The site on this DXP reductoisomerase C-terminal domain-containing protein poses a problem of charge and water. An acidic loop runs between helices bearing both charged and nonpolar side chains, and any antibody covering it must pay for stripping water from carboxylates.

Target sequence: MRLAKEAGSSGCCLPAVYNAANEECVAAFVAGRLPFLGMVETLERVLDEAPDFDEPGTVEDVLAAETWARSHAQRIIGEGA

Starting antibody Fv: VH: QVQLVQSGAEVKKPGASVKVSCKASGYTFTNLQIHWVRQAPGQGLEWIGKINLLLLKTHFNQKFEDRATLTVDRSTSTVYMELSSLRSEDTAVYYCAKNSGFGLLYWGQGTTVTVSS VL: DIQMTQSPSSLSASVGDRVTITCRTSGNIYNELAWYQQKPGKAPKLLIYNADTLEDAVPSRFSGSGSGTDYTLTISSLQPEDFATYYCQHTLDGISTFGGGTKVEIK

The predicted pose of the binder on its target:
């Protein structure tokens, strides 16, 4: 909840980063590869490790941010496995 | 235009602390991260740490974890780096920098800190 | 922590030479690598980020390549203004390290 609020209160691309990473966390949680607390830790790392995205963001910028966020989340989840 | 303006040069004695300011202007940021980097005379670049102003989190080079502190005054868009227990080896130019993507694009002018007895 | 080894530490070259500088890491950094140019008395200047992406207004004679643990900065035809010190930097996992630097000197 706090992480979603922080992402939603910033400008371009962070909401997309949060949502894309959360989708990967949910998939891993449902598959039994990630516990619930691991989802929170993964999301916090993704937001903290994400680069600053320029404003205003293009559609291409948003798509690139989403692709990065999914790959980054998958890597973090894999570290815990 | 993003600008990072740092406080002026400092001369300190061993054992003292120094606090360097970095004022950011000319921007709209979504995930403001300010990095600190130093360079001793004739030496390479050394990353000290960063502060993420959205999440209020700091990360440090392990070498500096016990001596470095990063703080922010959001009302003035100013970040502060404090280094305690100074030694002569801490004599360096200290830079603040702001990332864009995975690179440090915007750099302050540098603050010379001299530690001498 | 990821260790960064930059080589060579210095080189001498003539205008027009092709210059190659390498940066090797102790573990995969997933292309989260930048290259900087620094002239004496100045702050570093970002040349390349994401291993191979040229920053705006940087001349096209600069290029970056590599992946995994091995990364390269290339200057295809050295110009007089390119005599400087070059640094690589990783930014993996919210922490960062710079390479030791490469001083490019006129021959």
């Amino acid at each position: 909840m706090r992480l979603a609020k922080e992402a939603g209160s910033s400008g371009c691309c962070l909401p997309a980063v949060y949502n894309a990473a959360n989708e990967e966390c949910v998939a891993a949680f449902v598959a039994g590869r990630l516990p619930f607390l691991g989802m929170v830790e993964t999301l916090e790392r993704v937001l903290d490790e994400a680069p600053d995205f320029d404003e205003p963001g293009t559609v291409e910028d948003v798509l690139a941010a989403e692709t990065w966020a999914r790959s980054h989340a998958q890597r973090i989840i894999g570290e815990g496995a | 235009q993003v600008q990072l303006v740092q406080s002026g040069a400092e001369v300190k004695k061993p054992g003292a602390s120094v606090k360097v300011s970095c004022k950011a202007s000319g921007y709209t940021f979504t995930n403001l991260q300010i990095h600190w980097v130093r360079q001793a005379p004739g030496q390479g670049l050394e990353w000290i740490g960063k502060i993420n102003l959205l999440l209020l989190k700091t990360h440090f080079n392990q070498k500096f974890e016990d001596r470095a502190t990063l703080t922010v005054d959001r009302s003035t868009s100013t970040v502060y780096m404090e280094l305690s227990s100074l030694r002569s080896e801490d004599t360096a130019v200290y830079y603040c920098a702001k990332n864009s993507g995975f690179g440090l694009l915007y750099w302050g002018q540098g603050t010379t800190v001299t530690v001498s007895s | 922590d990821i260790q960064m080894t930059q080589s060579p530490s210095s080189l001498s070259a003539s205008v027009g030479d092709r210059v190659t500088i390498t940066c090797r890491t102790s573990g995969n950094i997933y292309n989260e690598l930048a290259w900087y140019q620094q002239k004496p008395g100045k702050a570093p200047k970002l040349l390349i980020y994401n291993a191979d992406t040229l920053e705006d207004a940087v001349p096209s004679r600069f290029s970056g390549s590599g992946s995994g643990t091995d990364y390269t900065l290339t200057i295809s035809s050295l110009q007089p203004e390119d005599f400087a010190t070059y640094y690589c930097q990783h930014t993996l996992d919210g922490i960062s390290t710079f390479g030791g630097g490469t001083k490019v000197e006129i021959k």

Every structure and outcome here is computed, and none comes from a binding experiment. Numbering is sequential along each chain rather than by an antibody scheme. Binder residues are marked heavy or light, and all others belong to the target.

## Candidate 1: heavy 32 and 100

We begin with heavy Leu32 to Arg and heavy Ser100 to Asn. The leucine only grazes target Asp52, and the serine hydrogen-bonds to Asp54. Predicted affinity increases, and this pair is carried forward as the reference for comparison.

The arginine forms a salt bridge with Glu55, lies against Asp52 and hydrogen-bonds to the backbones of Cys12 and Phe53. The asparagine keeps a bond to Asp54 and adds packing. A cation with several donors plausibly suits this acidic loop, though the two swaps share the credit.

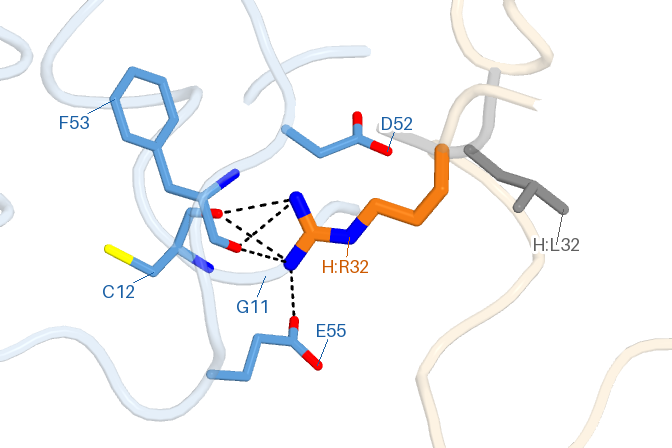
Heavy Leu32 to Arg near target Cys12, Asp52, Phe53 and Glu55, with the old side chain gray, the new one orange and target residues blue. Each close-up shows one of several predicted models, with close polar atoms joined by dashes; the text goes by what most predictions agree on, which may be fewer bonds.

## Candidate 2: heavy 28 and 59

Heavy Thr28 to Gly and heavy His59 to Phe replace hydrogen-bond partners of Glu55 and Asp48, respectively. The modelled interaction gets weaker. Glycine makes no lasting contact, phenylalanine touches Asp48 without bonding, and heavy Lys50 loses its bond to the Asp48 backbone. Depriving carboxylates of donors is the likely cost.

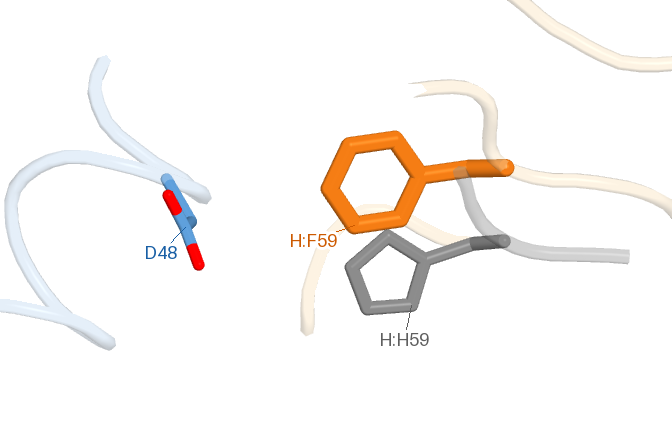
Heavy His59 to Phe beside target Asp48.

## Candidate 3: heavy 57

Heavy Lys57 to Arg changes a side chain resting on Asp48. Predicted affinity holds about level, so the reference stays. Arginine keeps that contact and adds a salt bridge to Glu44, which perhaps only repays the cost of desolvating the pair.

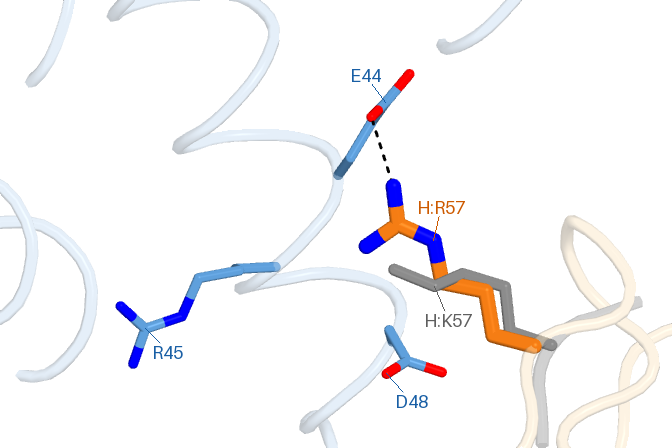
Heavy Lys57 to Arg with target Glu44, Arg45 and Asp48.

## Candidate 4: heavy 31 and 55

Heavy Asn31 to Leu comes with heavy Leu55 to Thr. The asparagine touches Ser10, while the original leucine covers Leu47 and Asp48. Predicted affinity decreases. Neither replacement holds a contact, and the binder shifts: heavy Arg32 finds new partners, but heavy Lys50 and heavy Asn52 release the Asp48 backbone. Threonine may be too short and polar to cover that helix, although either swap could be responsible.

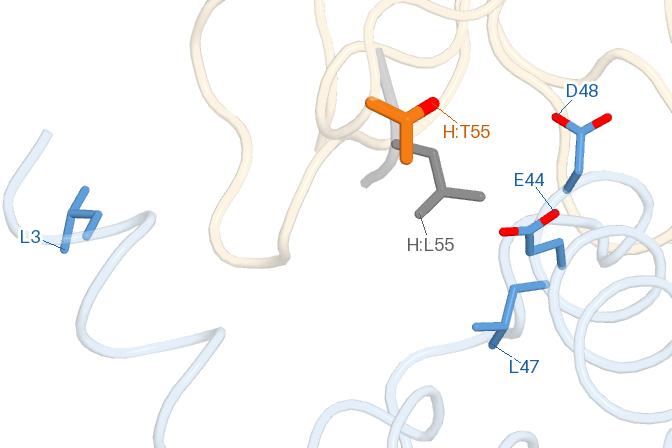
Heavy Leu55 to Thr near target Glu44, Leu47 and Asp48.

## Candidate 5: light 94

Light Gly94 to Ser adds a side chain where the binder just brushes Glu49. The modelled interaction is essentially unchanged. Serine hydrogen-bonds to both the side chain and backbone of Asp48, while heavy Gln33 loses packing against Asp52. The new bonds may simply replace bonds to water.

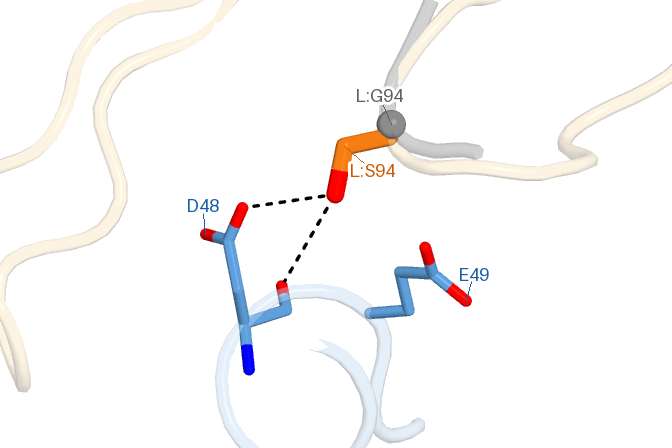
Light Gly94 to Ser beside target Asp48 and Glu49.

## Candidate 6: leucine at heavy 102

Heavy Phe102 to Leu replaces a ring lying against Pro51 and Trp68. The result is a weaker modelled interaction. Leucine reaches only the proline, suggesting that a broad aromatic face is needed to span both residues.

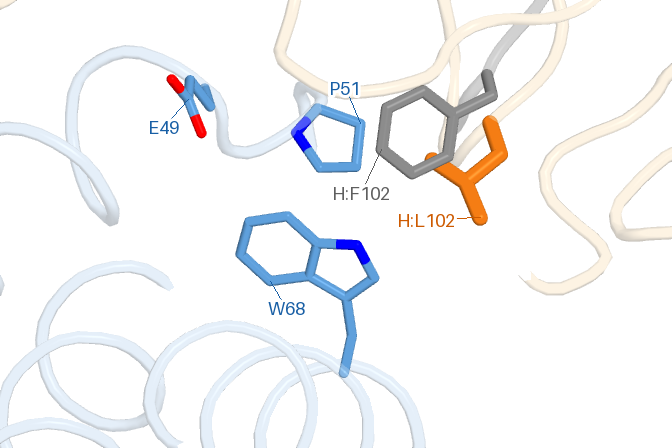
Heavy Phe102 to Leu with target Pro51 and Trp68.

## Candidate 7: tyrosine at heavy 102

Heavy Phe102 to Tyr adds a hydroxyl to the same ring against Pro51 and Trp68. Predicted affinity decreases. Tyrosine keeps both contacts and even hydrogen-bonds to Trp68, so the contacts do not explain the loss. Taken with leucine, it suggests a preference for a side chain both aromatic and nonpolar.

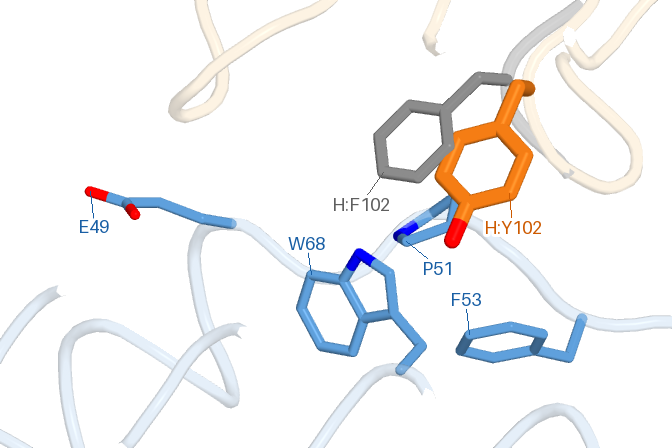
Heavy Phe102 to Tyr near target Pro51, Phe53 and Trp68.

## Candidate 8: heavy 98 and light 30

Here heavy Lys98 to Leu joins light Tyr30 to Ile. The lysine forms a salt bridge with Asp52, and the tyrosine leans on Arg75. Predicted affinity decreases sharply. Isoleucine still meets Arg75, but leucine has no stable partner, and heavy Gln33 and heavy Leu54 lose packing. I suspect that covering Asp52 without its countercharge is expensive, though the lysine swap is not tested alone.

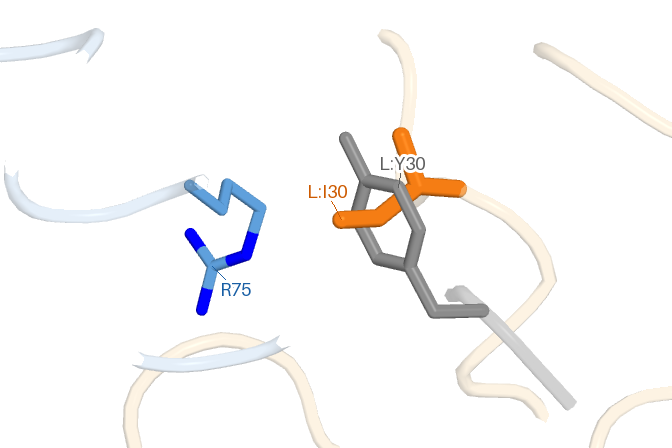
Light Tyr30 to Ile beside target Arg75.

## Candidate 9: light 30

Light Tyr30 to His puts a different ring at the Arg75 contact. Little changes in predicted affinity. Histidine preserves the packing and adds a hydrogen bond to the arginine, possibly offsetting its smaller surface.

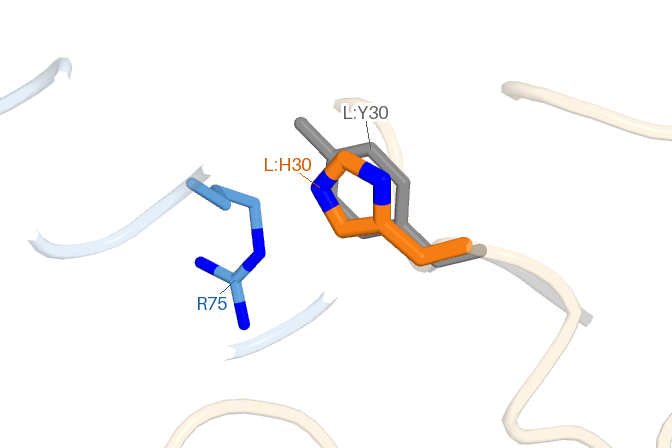
Light Tyr30 to His beside target Arg75.

## Candidate 10: light 30 and 93

Light Tyr30 to Phe accompanies light Asp93 to Ser. The tyrosine touches Arg75; the aspartate pairs with Arg45 and Arg75 but sits near Glu49 and Glu79. The modelled interaction is about as strong as before. Phenylalanine stays on Arg75, serine only skims Glu49 and His72, and some heavy-chain packing rearranges. Attraction and repulsion probably disappear together.

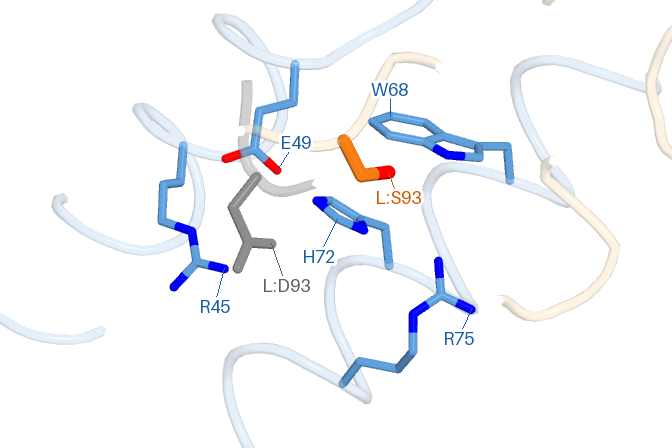
Light Asp93 to Ser among target Arg45, Glu49, His72 and Arg75.

## Candidate 11: arginine at light 93

Light Asp93 to Arg reverses the charge facing Arg45 and Arg75. Predicted affinity hardly moves. The new arginine forms a salt bridge with Glu79 but approaches the like charge of Arg45. This mixed patch seems to offer either sign a similar bargain.

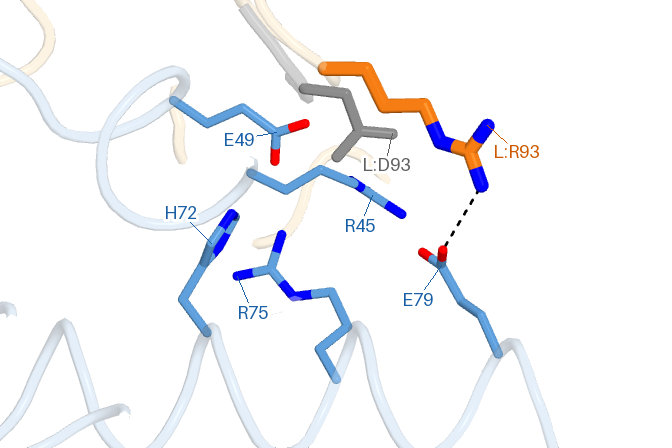
Light Asp93 to Arg among target Arg45, Glu49, Arg75 and Glu79.

## Candidate 12: heavy 101

Heavy Gly101 to Trp places a large ring on a residue whose contact is a backbone-to-backbone hydrogen bond with Asp52. The modelled interaction gets stronger, and this becomes the reference. The backbone bond survives, while the indole settles against Phe53, Ala64, Ala65 and Trp68. This lone swap most likely works by burying a nonpolar patch that glycine cannot reach, without sacrificing the existing bond.

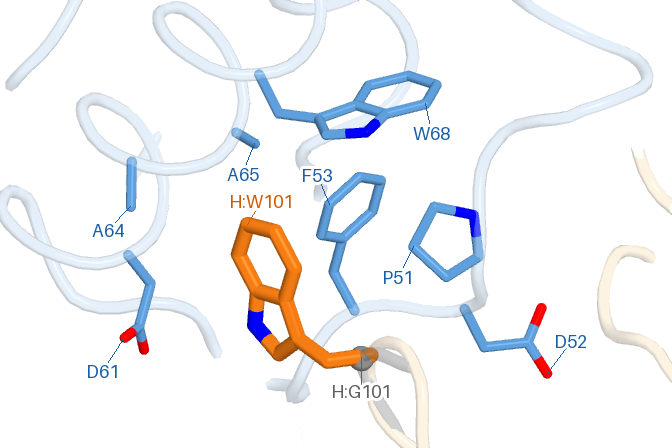
Heavy Gly101 to Trp with target Asp52, Phe53, Ala64, Ala65 and Trp68.

## Candidate 13: light 30 and 32

Light Tyr30 to Lys and light Glu32 to Thr alter, respectively, a contact with Arg75 and a hydrogen bond to Trp68. Against the new reference, predicted affinity decreases. Lysine still touches Arg75 but brings a like charge, and threonine loses hold of Trp68. Repulsion, the missing bond or both could account for it.

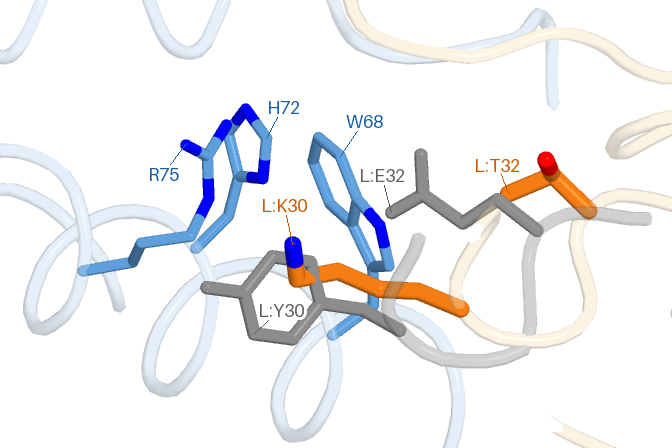
Light Tyr30 to Lys and light Glu32 to Thr near target Trp68, His72 and Arg75.

## Candidate 14: heavy 29 and 57

Heavy Phe29 to Ser is paired with heavy Lys57 to Arg. The phenylalanine has no consistent target contact, and the lysine rests on Asp48. Predicted affinity stays much the same. Serine grazes Gly11 and Glu55, and arginine grazes Glu44 and Asp48, probably too lightly to matter. Heavy Arg32 gains a salt bridge to Asp52 without evident net benefit.

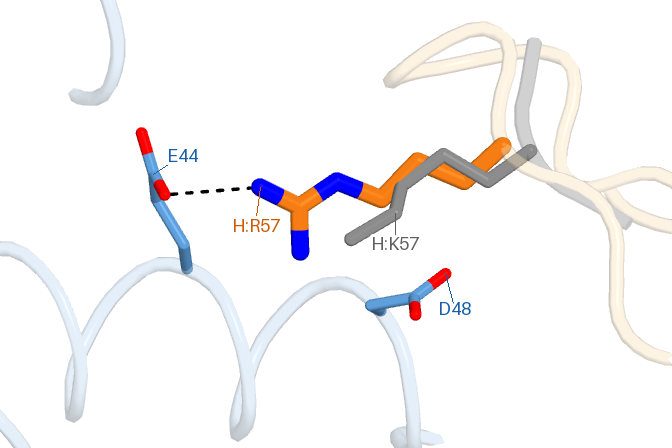
Heavy Lys57 to Arg beside target Glu44 and Asp48.

## Candidate 15: heavy 50 and light 94

Heavy Lys50 to Ser and light Gly94 to Phe change residues in marginal contact with Asp48 and Glu49, respectively. The modelled interaction weakens. Serine makes no persistent contact, while phenylalanine lies against Glu49. The contacts explain little, but removing a cation and adding a greasy ring may both suit this acidic stretch poorly.

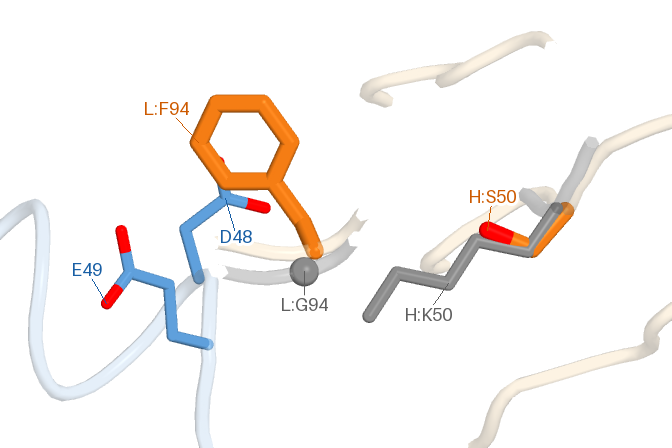
Light Gly94 to Phe and heavy Lys50 to Ser near target Asp48 and Glu49.

## Candidate 16: heavy 30 and 105

Heavy Thr30 to Ser and heavy Leu105 to Lys involve residues that do not reliably touch the target. Predicted affinity increases, and both swaps enter the reference. Serine remains out of contact, but lysine forms a salt bridge with Asp54. Heavy Tyr106 now hydrogen-bonds to and rests on that aspartate, and heavy Arg32 bonds to the Cys12 backbone. Better pairing of Asp54 is the likeliest explanation, although the serine could contribute indirectly.

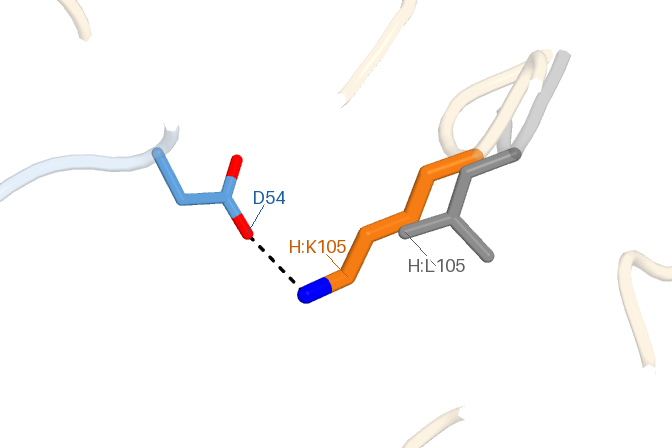
Heavy Leu105 to Lys beside target Asp54.

## Candidate 17: heavy 99 and 100

Heavy Asn99 to Arg comes with heavy Asn100 to Met. The first asparagine sits against Asp52; the second touches Asp54 and hydrogen-bonds to its backbone. The modelled interaction gets far weaker.

Arginine merely skims Glu49 through Asp52, and methionine lies along Asp52 through Asp54 without the bond. Heavy Trp101 gains Asp61 but loses Ala65 and Trp68, while heavy Lys50 picks up bonds to Asp48. The longer side chains probably unseat a closely fitted loop, despite adding positive charge.

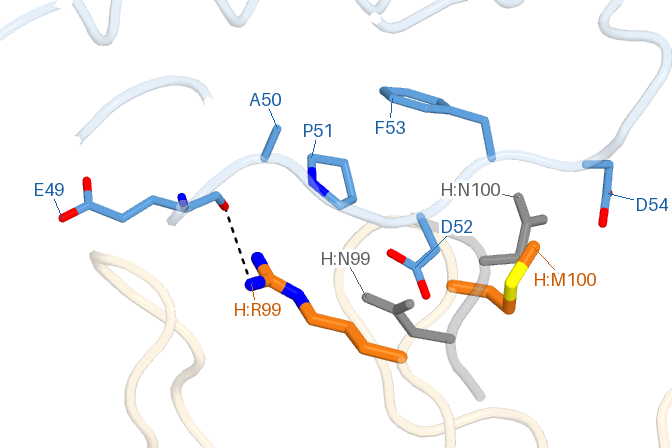
Heavy Asn100 to Met and heavy Asn99 to Arg along target Glu49 through Asp54.

## Candidate 18: glutamine at light 93

Light Asp93 to Gln neutralizes the residue that bridges Arg45 and Arg75 while pressing against Glu49. Predicted affinity is about the same. Glutamine keeps the Glu49 contact and hydrogen-bonds to Glu79. As with serine and arginine, gains and losses appear to cancel.

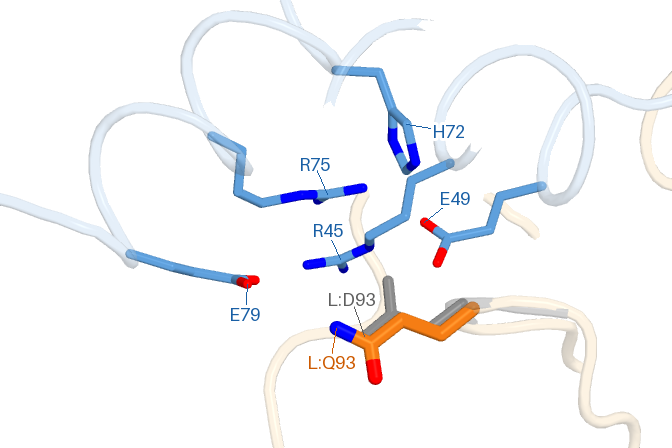
Light Asp93 to Gln among target Arg45, Glu49, Arg75 and Glu79.

## What this target wants

The best design is candidate 16, whose predicted affinity is far above that of the start. Its confidently modelled complex carries five heavy-chain swaps: Thr30 to Ser, Leu32 to Arg, Ser100 to Asn, Gly101 to Trp and Leu105 to Lys.

Final design: VH: QVQLVQSGAEVKKPGASVKVSCKASGYTFSNRQIHWVRQAPGQGLEWIGKINLLLLKTHFNQKFEDRATLTVDRSTSTVYMELSSLRSEDTAVYYCAKNNWFGLKYWGQGTTVTVSS VL: DIQMTQSPSSLSASVGDRVTITCRTSGNIYNELAWYQQKPGKAPKLLIYNADTLEDAVPSRFSGSGSGTDYTLTISSLQPEDFATYYCQHTLDGISTFGGGTKVEIK

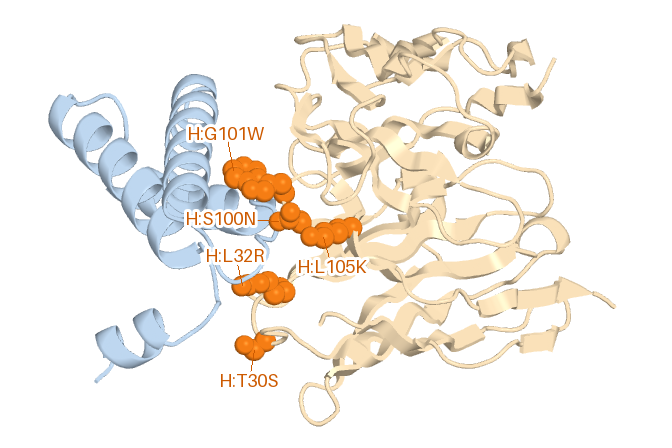
The whole final complex, with the target pale blue, the binder pale orange and side chains that differ from the start as orange spheres.

The predictions favor cations placed to meet the acidic loop: heavy Lys98 at Asp52, heavy Lys105 at Asp54 and heavy Arg32 at Glu55, supported by compact asparagines at heavy 99 and 100. They favor aromatics next door, with heavy Trp101 covering Phe53, Ala64, Ala65 and Trp68, and heavy Phe102 spanning Pro51 and Trp68. Paired swaps also suggest keeping nonpolar heavy Leu55 and the hydrogen bonds from heavy Thr28, heavy His59 and light Glu32.

Light 93 tolerates either charge or none, light 30 accepts several rings, and extra polar contacts at heavy 57 or light 94 bring no clear predicted gain. The models argue against leucine or tyrosine at heavy 102 and, less directly, against a cation at light 30, longer side chains at heavy 99 and 100, and leaving the target's covered carboxylates without a donor or countercharge.